User: The target is a minor capsid protein from Eubacteriales, possibly just one domain of it: MRIRYKHKLFVRSYKVGYVKSETGAVTESLETGSFFYASLHPIDQRRWRDYATLRPIERHMIIPEGFPDVIQGDKLQMKGDRRMFRVTEARKYPSHMEIEVEVQP

The starting nanobody, numbered sequentially along the chain, is: EVQLVESGGGLVQAGGSLRLSCAASGSISSFKEVGWYRQAPGKQRVVVASITSSGTTKYSNSVKGRFTISRDNAKNTVYLQMNSLKPEDTAVYYCWLTDSDFDWYWGQGTQVTVSS

Folding the sequences together gives this model.
């Protein structure tokens, strides 16, 4: 079971809001949405945006346990990884979900 | 290396109250956010309540007006006052803490059982 090494990711989702700062600037606010276990799966890494920076944009497909309330535009954080990932797509099938994410710069 | 210990769970009749405590141990200088989530057998984890370092609180719609989250920074402890309990509140309750580096920690949980 070689794919078992991806089992047991613990993931937190965030809902993204916006607030106006004291100076009038609009800034992001993050509200914890859900916690779920998930597995990590390979995804096609070809992307148009890579040519602008000459480095690949890290992308992952995540298959959660259950059907967490995760939609495009939400952010995810994986336990043990300080980086934020933006949800680019969340697909709901009859028996499971697939969530695609890209690392935030 | 933060350890969190939940306590205060138990069996209570519908309409009753419980107060959960979450004591943090280890070395913590500040929190970004602390909160509670719950999970019933075979169900998804549901965030119940949270409080930020600035004191902003959030509640799920299912518990608004019944539950109150609070924190005592001097004691490094977070509380969840649960009033007007319903059988639907039956679950294991876990606290979590987000540190200043956005790492997070959770405890072993405390069982709350609400009988009708």
């Amino acid at each position: 079971m070689r794919i078992r090494y991806k089992h047991k990711l613990f993931v937190r989702s965030y809902k993204v809001g916006y607030v106006k700062s004291e100076t009038g600037a609009v800034t992001e606010s993050l509200e914890t949405g859900s916690f779920f276990y998930a597995s990590l799966h390979p995804i096609d890494q070809r992307r148009w945006r890579d040519y602008a920076t000459l480095r690949p944009i890290e992308r992952h497909m995540i298959i959660p346990e259950g059907f967490p309330d995760v939609i495009q535009g939400d952010k995810l954080q994986m336990k043990g990884d300080r980086r934020m990932f933006r949800v680019t797509e969340a697909r709901k099938y009859p028996s499971h979900m697939e969530i695609e994410v890209e690392v935030q710069p | 290396e933060v350890q969190l210990v939940e306590s205060g769970g138990g069996l209570v009749q519908a309409g009753g109250s419980l107060r959960l405590s979450c004591a943090a141990s280890g070395s913590i200088s500040s929190f970004k956010e602390v909160g509670w989530y719950r999970q019933a057998p075979g169900k998804q984890r549901v965030v119940v309540a949270s409080i930020t370092s600035s004191g902003t609180t959030k509640y799920s719609n299912s518990v608004k007006g019944r539950f109150t989250i609070s924190r005592d920074n001097a004691k490094n402890t977070v509380y969840l006052q649960m009033n007007s309990l319903k059988p639907e509140d039956t679950a294991v309750y876990y606290c979590w803490l987000t540190d200043s580096d956005f790492d997070w920690y959770w405890g072993q949980g405390t069982q709350v059982t609400v009988s009708s």

All structures and binding effects here are computed predictions, not measurements.

Round 1 is Y59Q+D101Y. Binder Tyr59 in CDR2 has no steady contact, while Asp101 in CDR3 forms a salt bridge with target Arg82. Would this variant lose grip?

Model: No, its predicted grip tightens, and it becomes the running best. Gln59 stays off the target, and Tyr101 packs against Arg82. An aromatic ring can lie favorably along arginine, though neither substitution is tested alone.

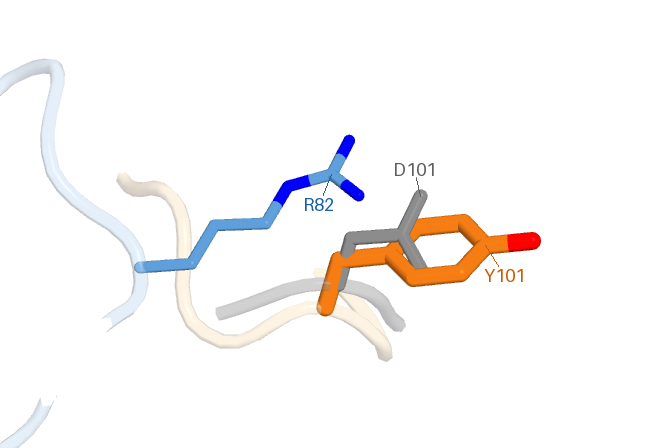
D101Y beside target Arg82, with the old side chain gray, the new one orange and target residues blue. Each close-up shows one of several predicted models, with close polar atoms joined by dashes; a bond that most other predictions lack is treated as absent in the text.

User: Next is W104Y in CDR3. The tryptophan packs against target Phe10, Arg12, Phe35, Gln77, Met78 and Lys79, and its backbone hydrogen-bonds to Lys79. Upgrade or downgrade?

Model: A large predicted downgrade, with no reliable binding pose. With its current neighbors, the smaller ring may fill this site poorly. Trp104 stays.

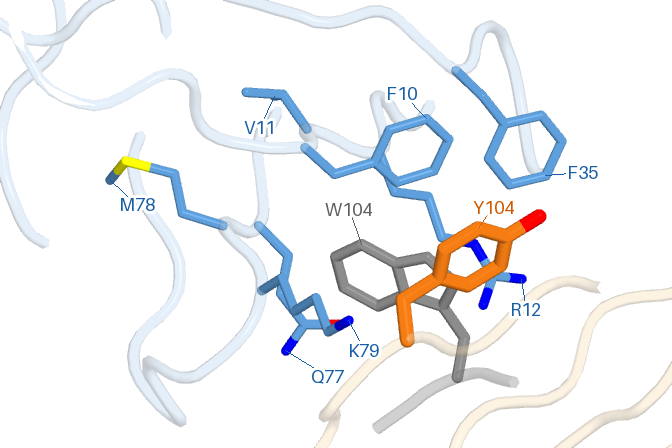
W104Y among target Phe10, Arg12, Phe35 and Lys79.

User: Binder Glu33 in CDR1 hydrogen-bonds to target Thr32. Evaluate E33Y against the running best.

Model: It probably underperforms badly, and the model cannot place it with confidence. A bulky, neutral ring may be a poor replacement for a carboxylate near target Arg12.

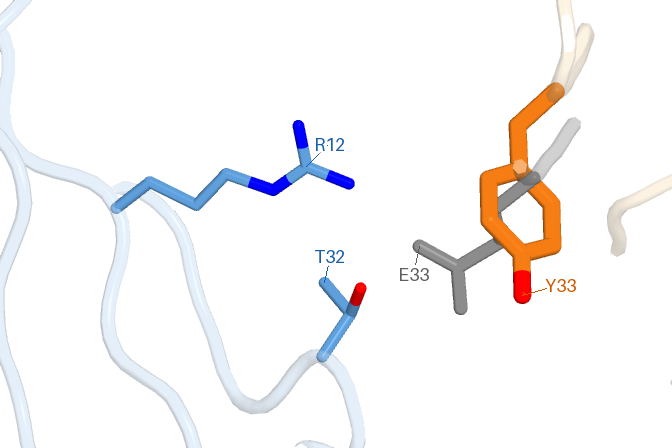
E33Y near target Arg12 and Thr32.

User: In CDR3, Tyr101 rests on target Arg82, and Phe102's backbone hydrogen-bonds to target Arg12 and Gln77. Claim: Y101D+F102K and the running best bind about equally. True or false?

Model: False; the variant is predicted to bind far worse, without a dependable pose. The starting design tolerates Asp101, so suspicion falls on Lys102, whose positive charge would sit near the target's arginines.

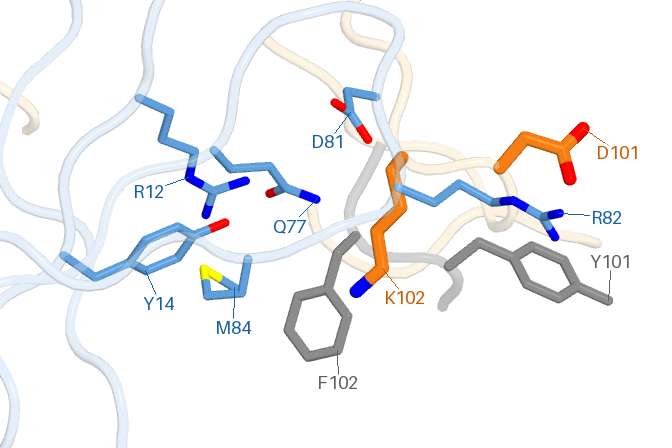
Y101D+F102K near target Arg12, Gln77 and Arg82.

User: Thr98 in CDR3 packs against and hydrogen-bonds to target Arg12, and Phe102 has those same backbone bonds. Would T98I+F102L lose grip?

Model: Yes, its predicted grip loosens greatly, and no clear pose emerges. Isoleucine lacks threonine's hydroxyl, which may matter here, but leucine could share the blame.

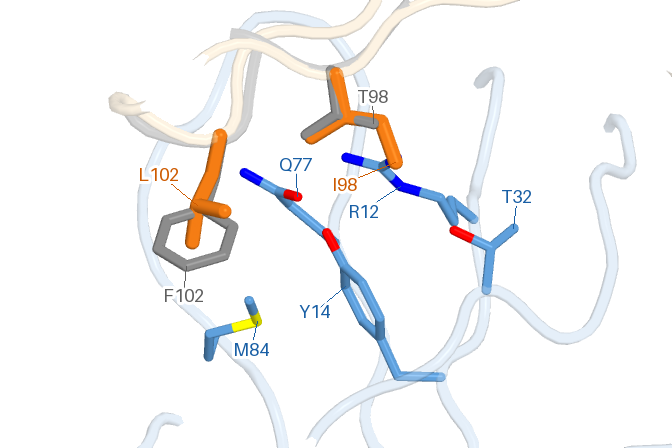
T98I+F102L laid onto the earlier design's pose, near target Arg12, Tyr14 and Gln77.

User: Binder Phe102 still meets target Arg12 and Gln77 through its backbone. Is F102M an upgrade or a downgrade?

Model: A predicted upgrade, and the new running best. Met102 keeps those bonds and adds packing against target Tyr14, perhaps because its flexible side chain reaches a surface that the rigid ring misses.

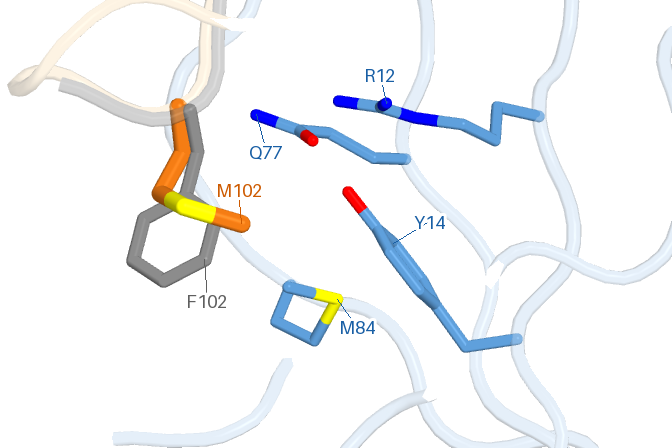
F102M near target Arg12, Tyr14 and Gln77.

User: Lys58 in CDR2 packs against target Glu31 and forms a salt bridge with it. How does K58Q compare?

Model: It probably underperforms the running best. Gln58 preserves the packing but loses the salt bridge, suggesting that the positive charge is useful. Lys58 stays.

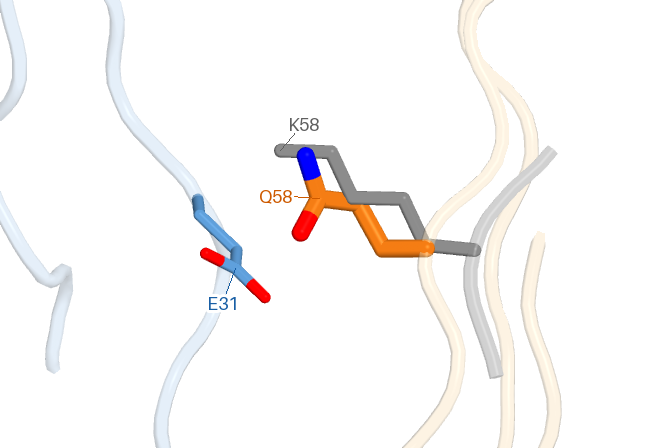
K58Q beside target Glu31.

User: Val34 in CDR1 has no steady contact, while binder Trp104 occupies the site around target Phe10, Phe35 and Lys79. True or false: V34L+W104L binds about as well as the running best?

Model: False; predicted binding is much worse, with no trustworthy pose. Leucine may be too small to replace the flat aromatic surface at 104, although Leu34's effect cannot be separated out.

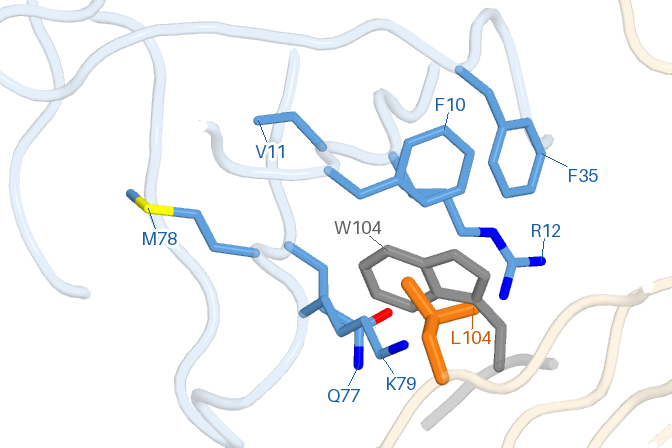
W104L among target Phe10, Arg12, Phe35 and Lys79.

User: Binder Glu33 bonds to target Thr32, and Trp104 sits in that same site. Would E33T+W104E loosen the grip?

Model: Yes, sharply, according to the prediction, which settles on no pose. A carboxylate plausibly suits the target's phenylalanines poorly, and shortening residue 33 may add to the cost.

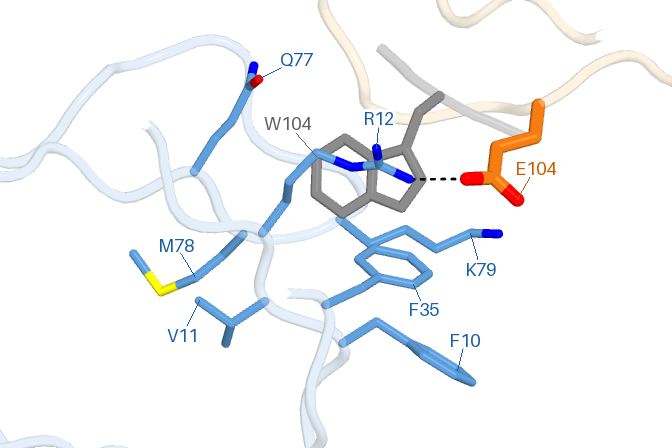
W104E among target Phe10, Arg12, Phe35 and Lys79.

User: E33S changes only the binder's hydrogen-bond partner for target Thr32. Upgrade or downgrade?

Model: A predicted downgrade. Ser33 makes no steady contact, and framework Gln44 loses its packing and hydrogen bond with target Phe67. Serine is probably too short to reach Thr32, so Glu33 stays.

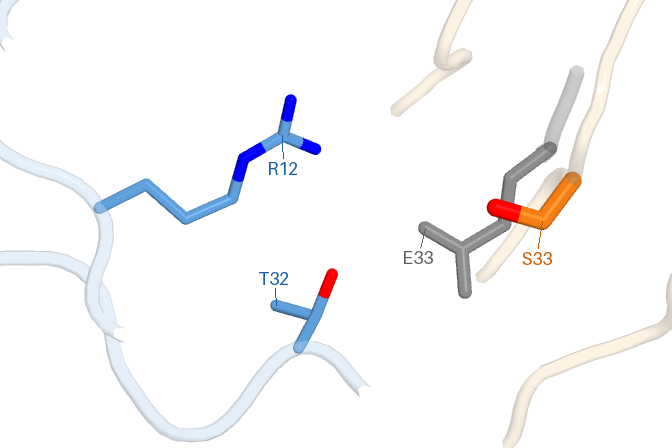
E33S near target Arg12 and Thr32.

User: Trp96 in CDR3 packs against target Thr32 and Phe35, while Trp104 spans target Phe10, Arg12, Phe35 and Gln77 through Lys79. Evaluate W96Y+W104Y.

Model: It probably outperforms the running best, which it replaces. Both tyrosines hydrogen-bond to target Arg12 and pack against Phe35, with Tyr104 also touching Phe10.

The pose shifts. Framework Arg45 gains a backbone bond with target Phe35 but leaves Phe10, Gln44 trades packing on target Phe67 for contacts with Pro68 and Asp69, and Glu33 releases Thr32. Since W104Y alone fares badly, shrinking both rings may permit a seating that shrinking only that one does not.

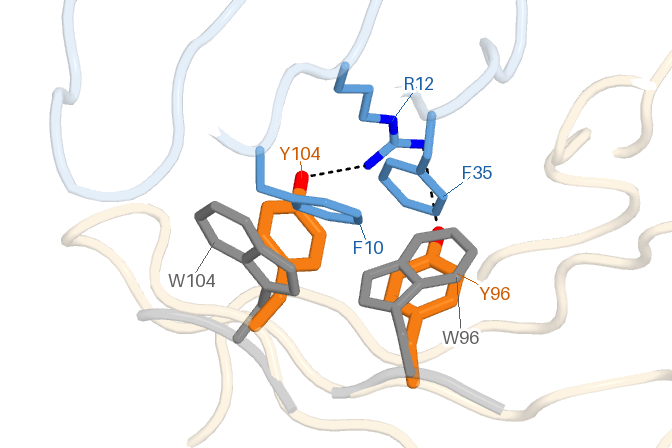
W96Y+W104Y near target Phe10, Arg12 and Phe35, with the old binder laid onto the new pose.

User: Binder Met102 now packs against target Gln77, Asp81 and Arg82, with a backbone-to-backbone bond to Gly80. Claim: M102Y binds about as well as the running best. True or false?

Model: False; it is predicted to bind far worse, and its placement is uncertain. The ring may be hard to accommodate beside the loop's current residues. Met102 stays.

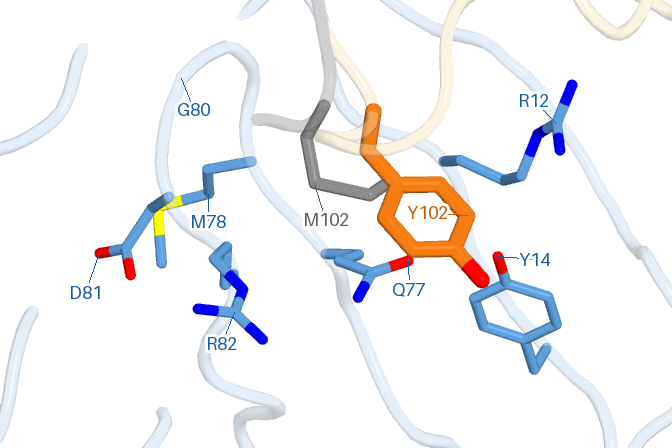
M102Y near target Gln77, Gly80, Asp81 and Arg82.

User: In this pose, binder Thr98 has no steady target contact. Would T98I lose grip?

Model: Yes, the predicted grip loosens greatly. Ile98 packs against target Arg12 and Tyr104 gains packing with Lys79, but hydrogen bonds disappear between Tyr104 and Arg12, and between Gln44 and target Asp69. In this setting, the losses may outweigh the gains. Thr98 stays.

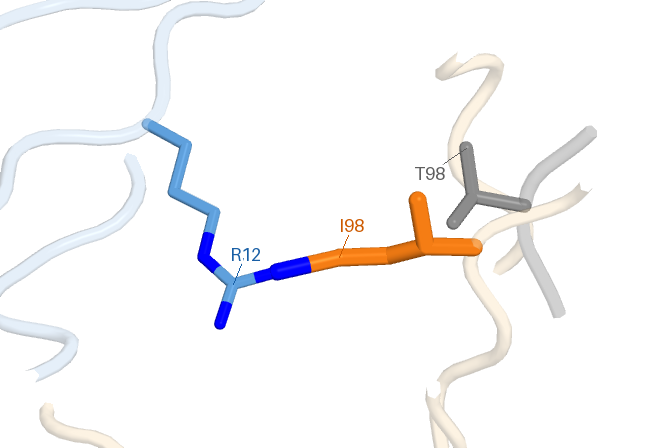
T98I beside target Arg12.

User: Binder Tyr101 and Met102 both make backbone bonds with target Gly80, and Met102 also touches Gln77, Asp81 and Arg82. Is Y101D+M102Y an upgrade or a downgrade?

Model: A large predicted downgrade, so it is dropped. Asp101 forms a salt bridge with Arg82, Tyr102 keeps the Gly80 bond and packs against Gln77 and Arg82, and Tyr104 gains packing with target Lys79. These reasonable-looking contacts do not explain the decline.

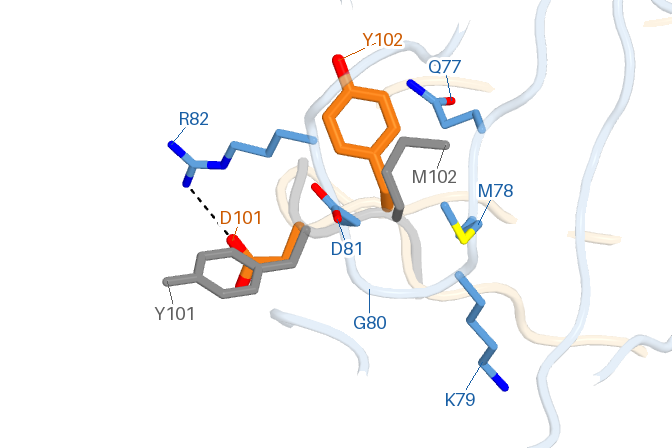
Y101D+M102Y near target Gln77, Gly80 and Arg82.

User: Binder Thr98 remains off the target, with Tyr101 and Met102 against the target's Gly80 loop. Evaluate T98I+Y101D+M102Y.

Model: It probably outperforms the running best, and all three substitutions carry forward. Ile98 packs against target Arg12, Asp101 only grazes Gly80, and Tyr102 bonds to Gly80 while covering Gln77, Asp81 and Arg82.

Elsewhere, binder Glu33 gains a hydrogen bond to target Tyr14, Gln44 returns to Phe67, and Arg45 to Phe10. Hydrogen bonds from binder Gln44, Val47 and Lys58 to target Asp69, Thr32 and Leu30, respectively, are lost. T98I and Y101D+M102Y each fare badly apart, so the benefit seems cooperative, perhaps through a resettling of CDR3.

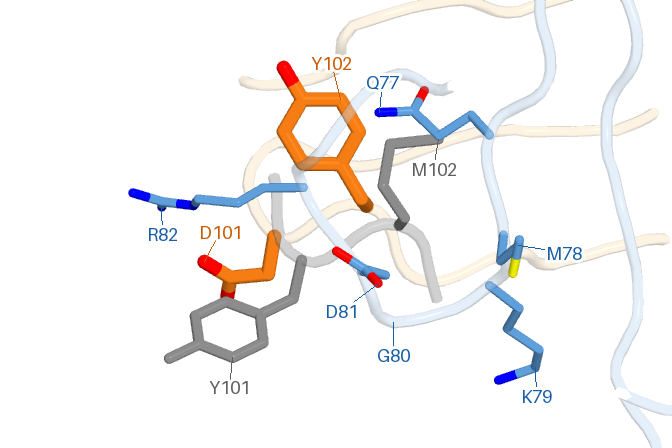
Y101D+M102Y near target Gln77, Gly80, Asp81 and Arg82.

User: Binder Lys58 pairs with target Glu31 and hydrogen-bonds to Ser29. Tyr102 covers the Gly80 loop, while Tyr104 packs against target Phe10, Arg12, Phe35, Met78 and Lys79 and bonds to Gln77's backbone. True or false: K58N+Y102S+Y104D binds about equally to the running best?

Model: False; it is expected to bind far worse, with no convincing pose, and is dropped. Removing a positive charge and both rings probably strips away too much, though their individual costs are unknown.

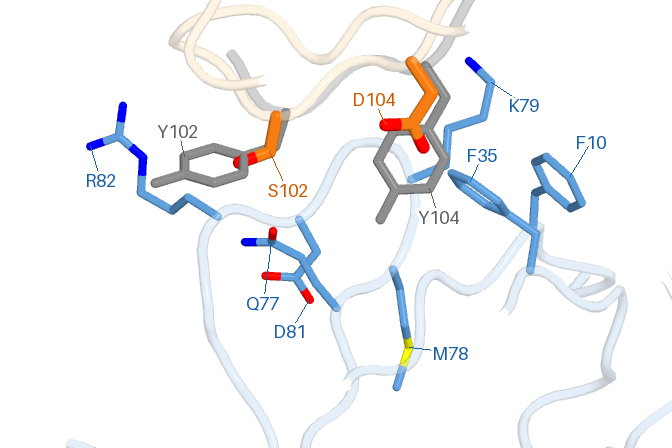
Y102S+Y104D laid onto the earlier design's pose, near target Phe10, Phe35, Gln77 and Arg82.

User: Ser100 in CDR3 makes no steady contact. Would S100R lose grip?

Model: No, its predicted grip stays about the same. Arg100 finds no lasting partner either, probably because this position lies clear of the target. Ser100 stays.

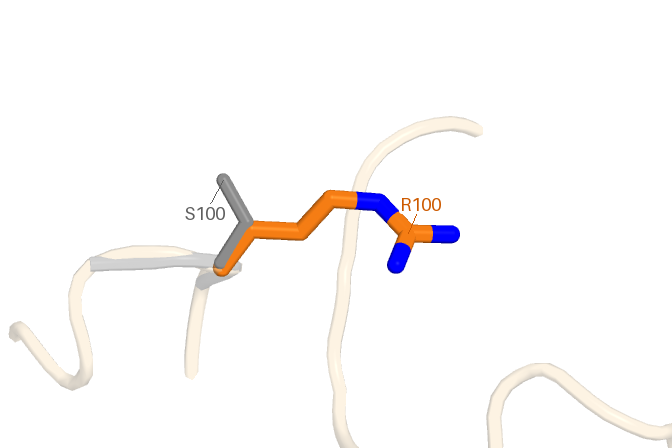
S100R, with no target residue close enough to be drawn.

User: Which design is best overall, and what does this target want?

Model: The round 15 design, carrying Y59Q+W96Y+T98I+F102Y+W104Y, has a confidently modelled interface and is predicted to bind far better than the start: EVQLVESGGGLVQAGGSLRLSCAASGSISSFKEVGWYRQAPGKQRVVVASITSSGTTKQSNSVKGRFTISRDNAKNTVYLQMNSLKPEDTAVYYCYLIDSDYDYYWGQGTQVTVSS

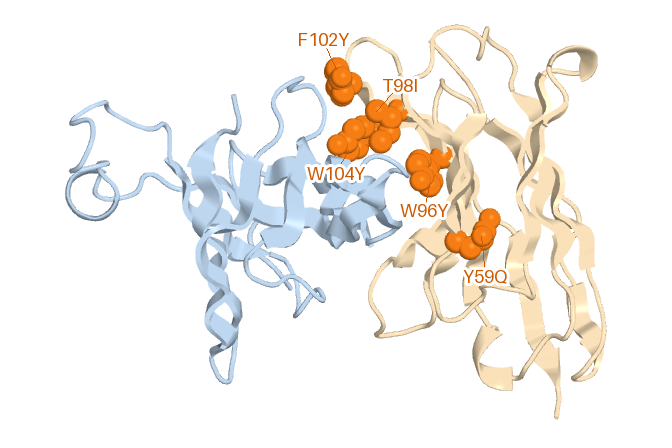
The final complex, with the target pale blue, the binder pale orange and side chains that differ from the start as orange spheres.

The predictions favor aromatic cover for the target's strand residues Phe10 and Phe35. Binder Tyr104 touches both, and Tyr96 adds to Phe35, supported by framework Tyr37, Arg45, Val47 and Trp106. Arg45 and Val47 also make backbone bonds with the target's Gly33 to Phe35 stretch, while Gln44 rests on target Phe67 and Pro68.

Around that core, they favor complementary charges: binder Glu33 with target Arg12, Lys58 with Glu31, and Asp103 with Lys79. Ile98 against target Arg12 and Tyr102 against the Gly80 loop are favored together, alongside Asp101.

They disfavor serine or tyrosine at binder position 33, loss of charge at 58, and every tested variant without an aromatic ring at 104. Avoid judging CDR3 substitutions only in isolation, since several that lower predicted binding alone raise it in combination.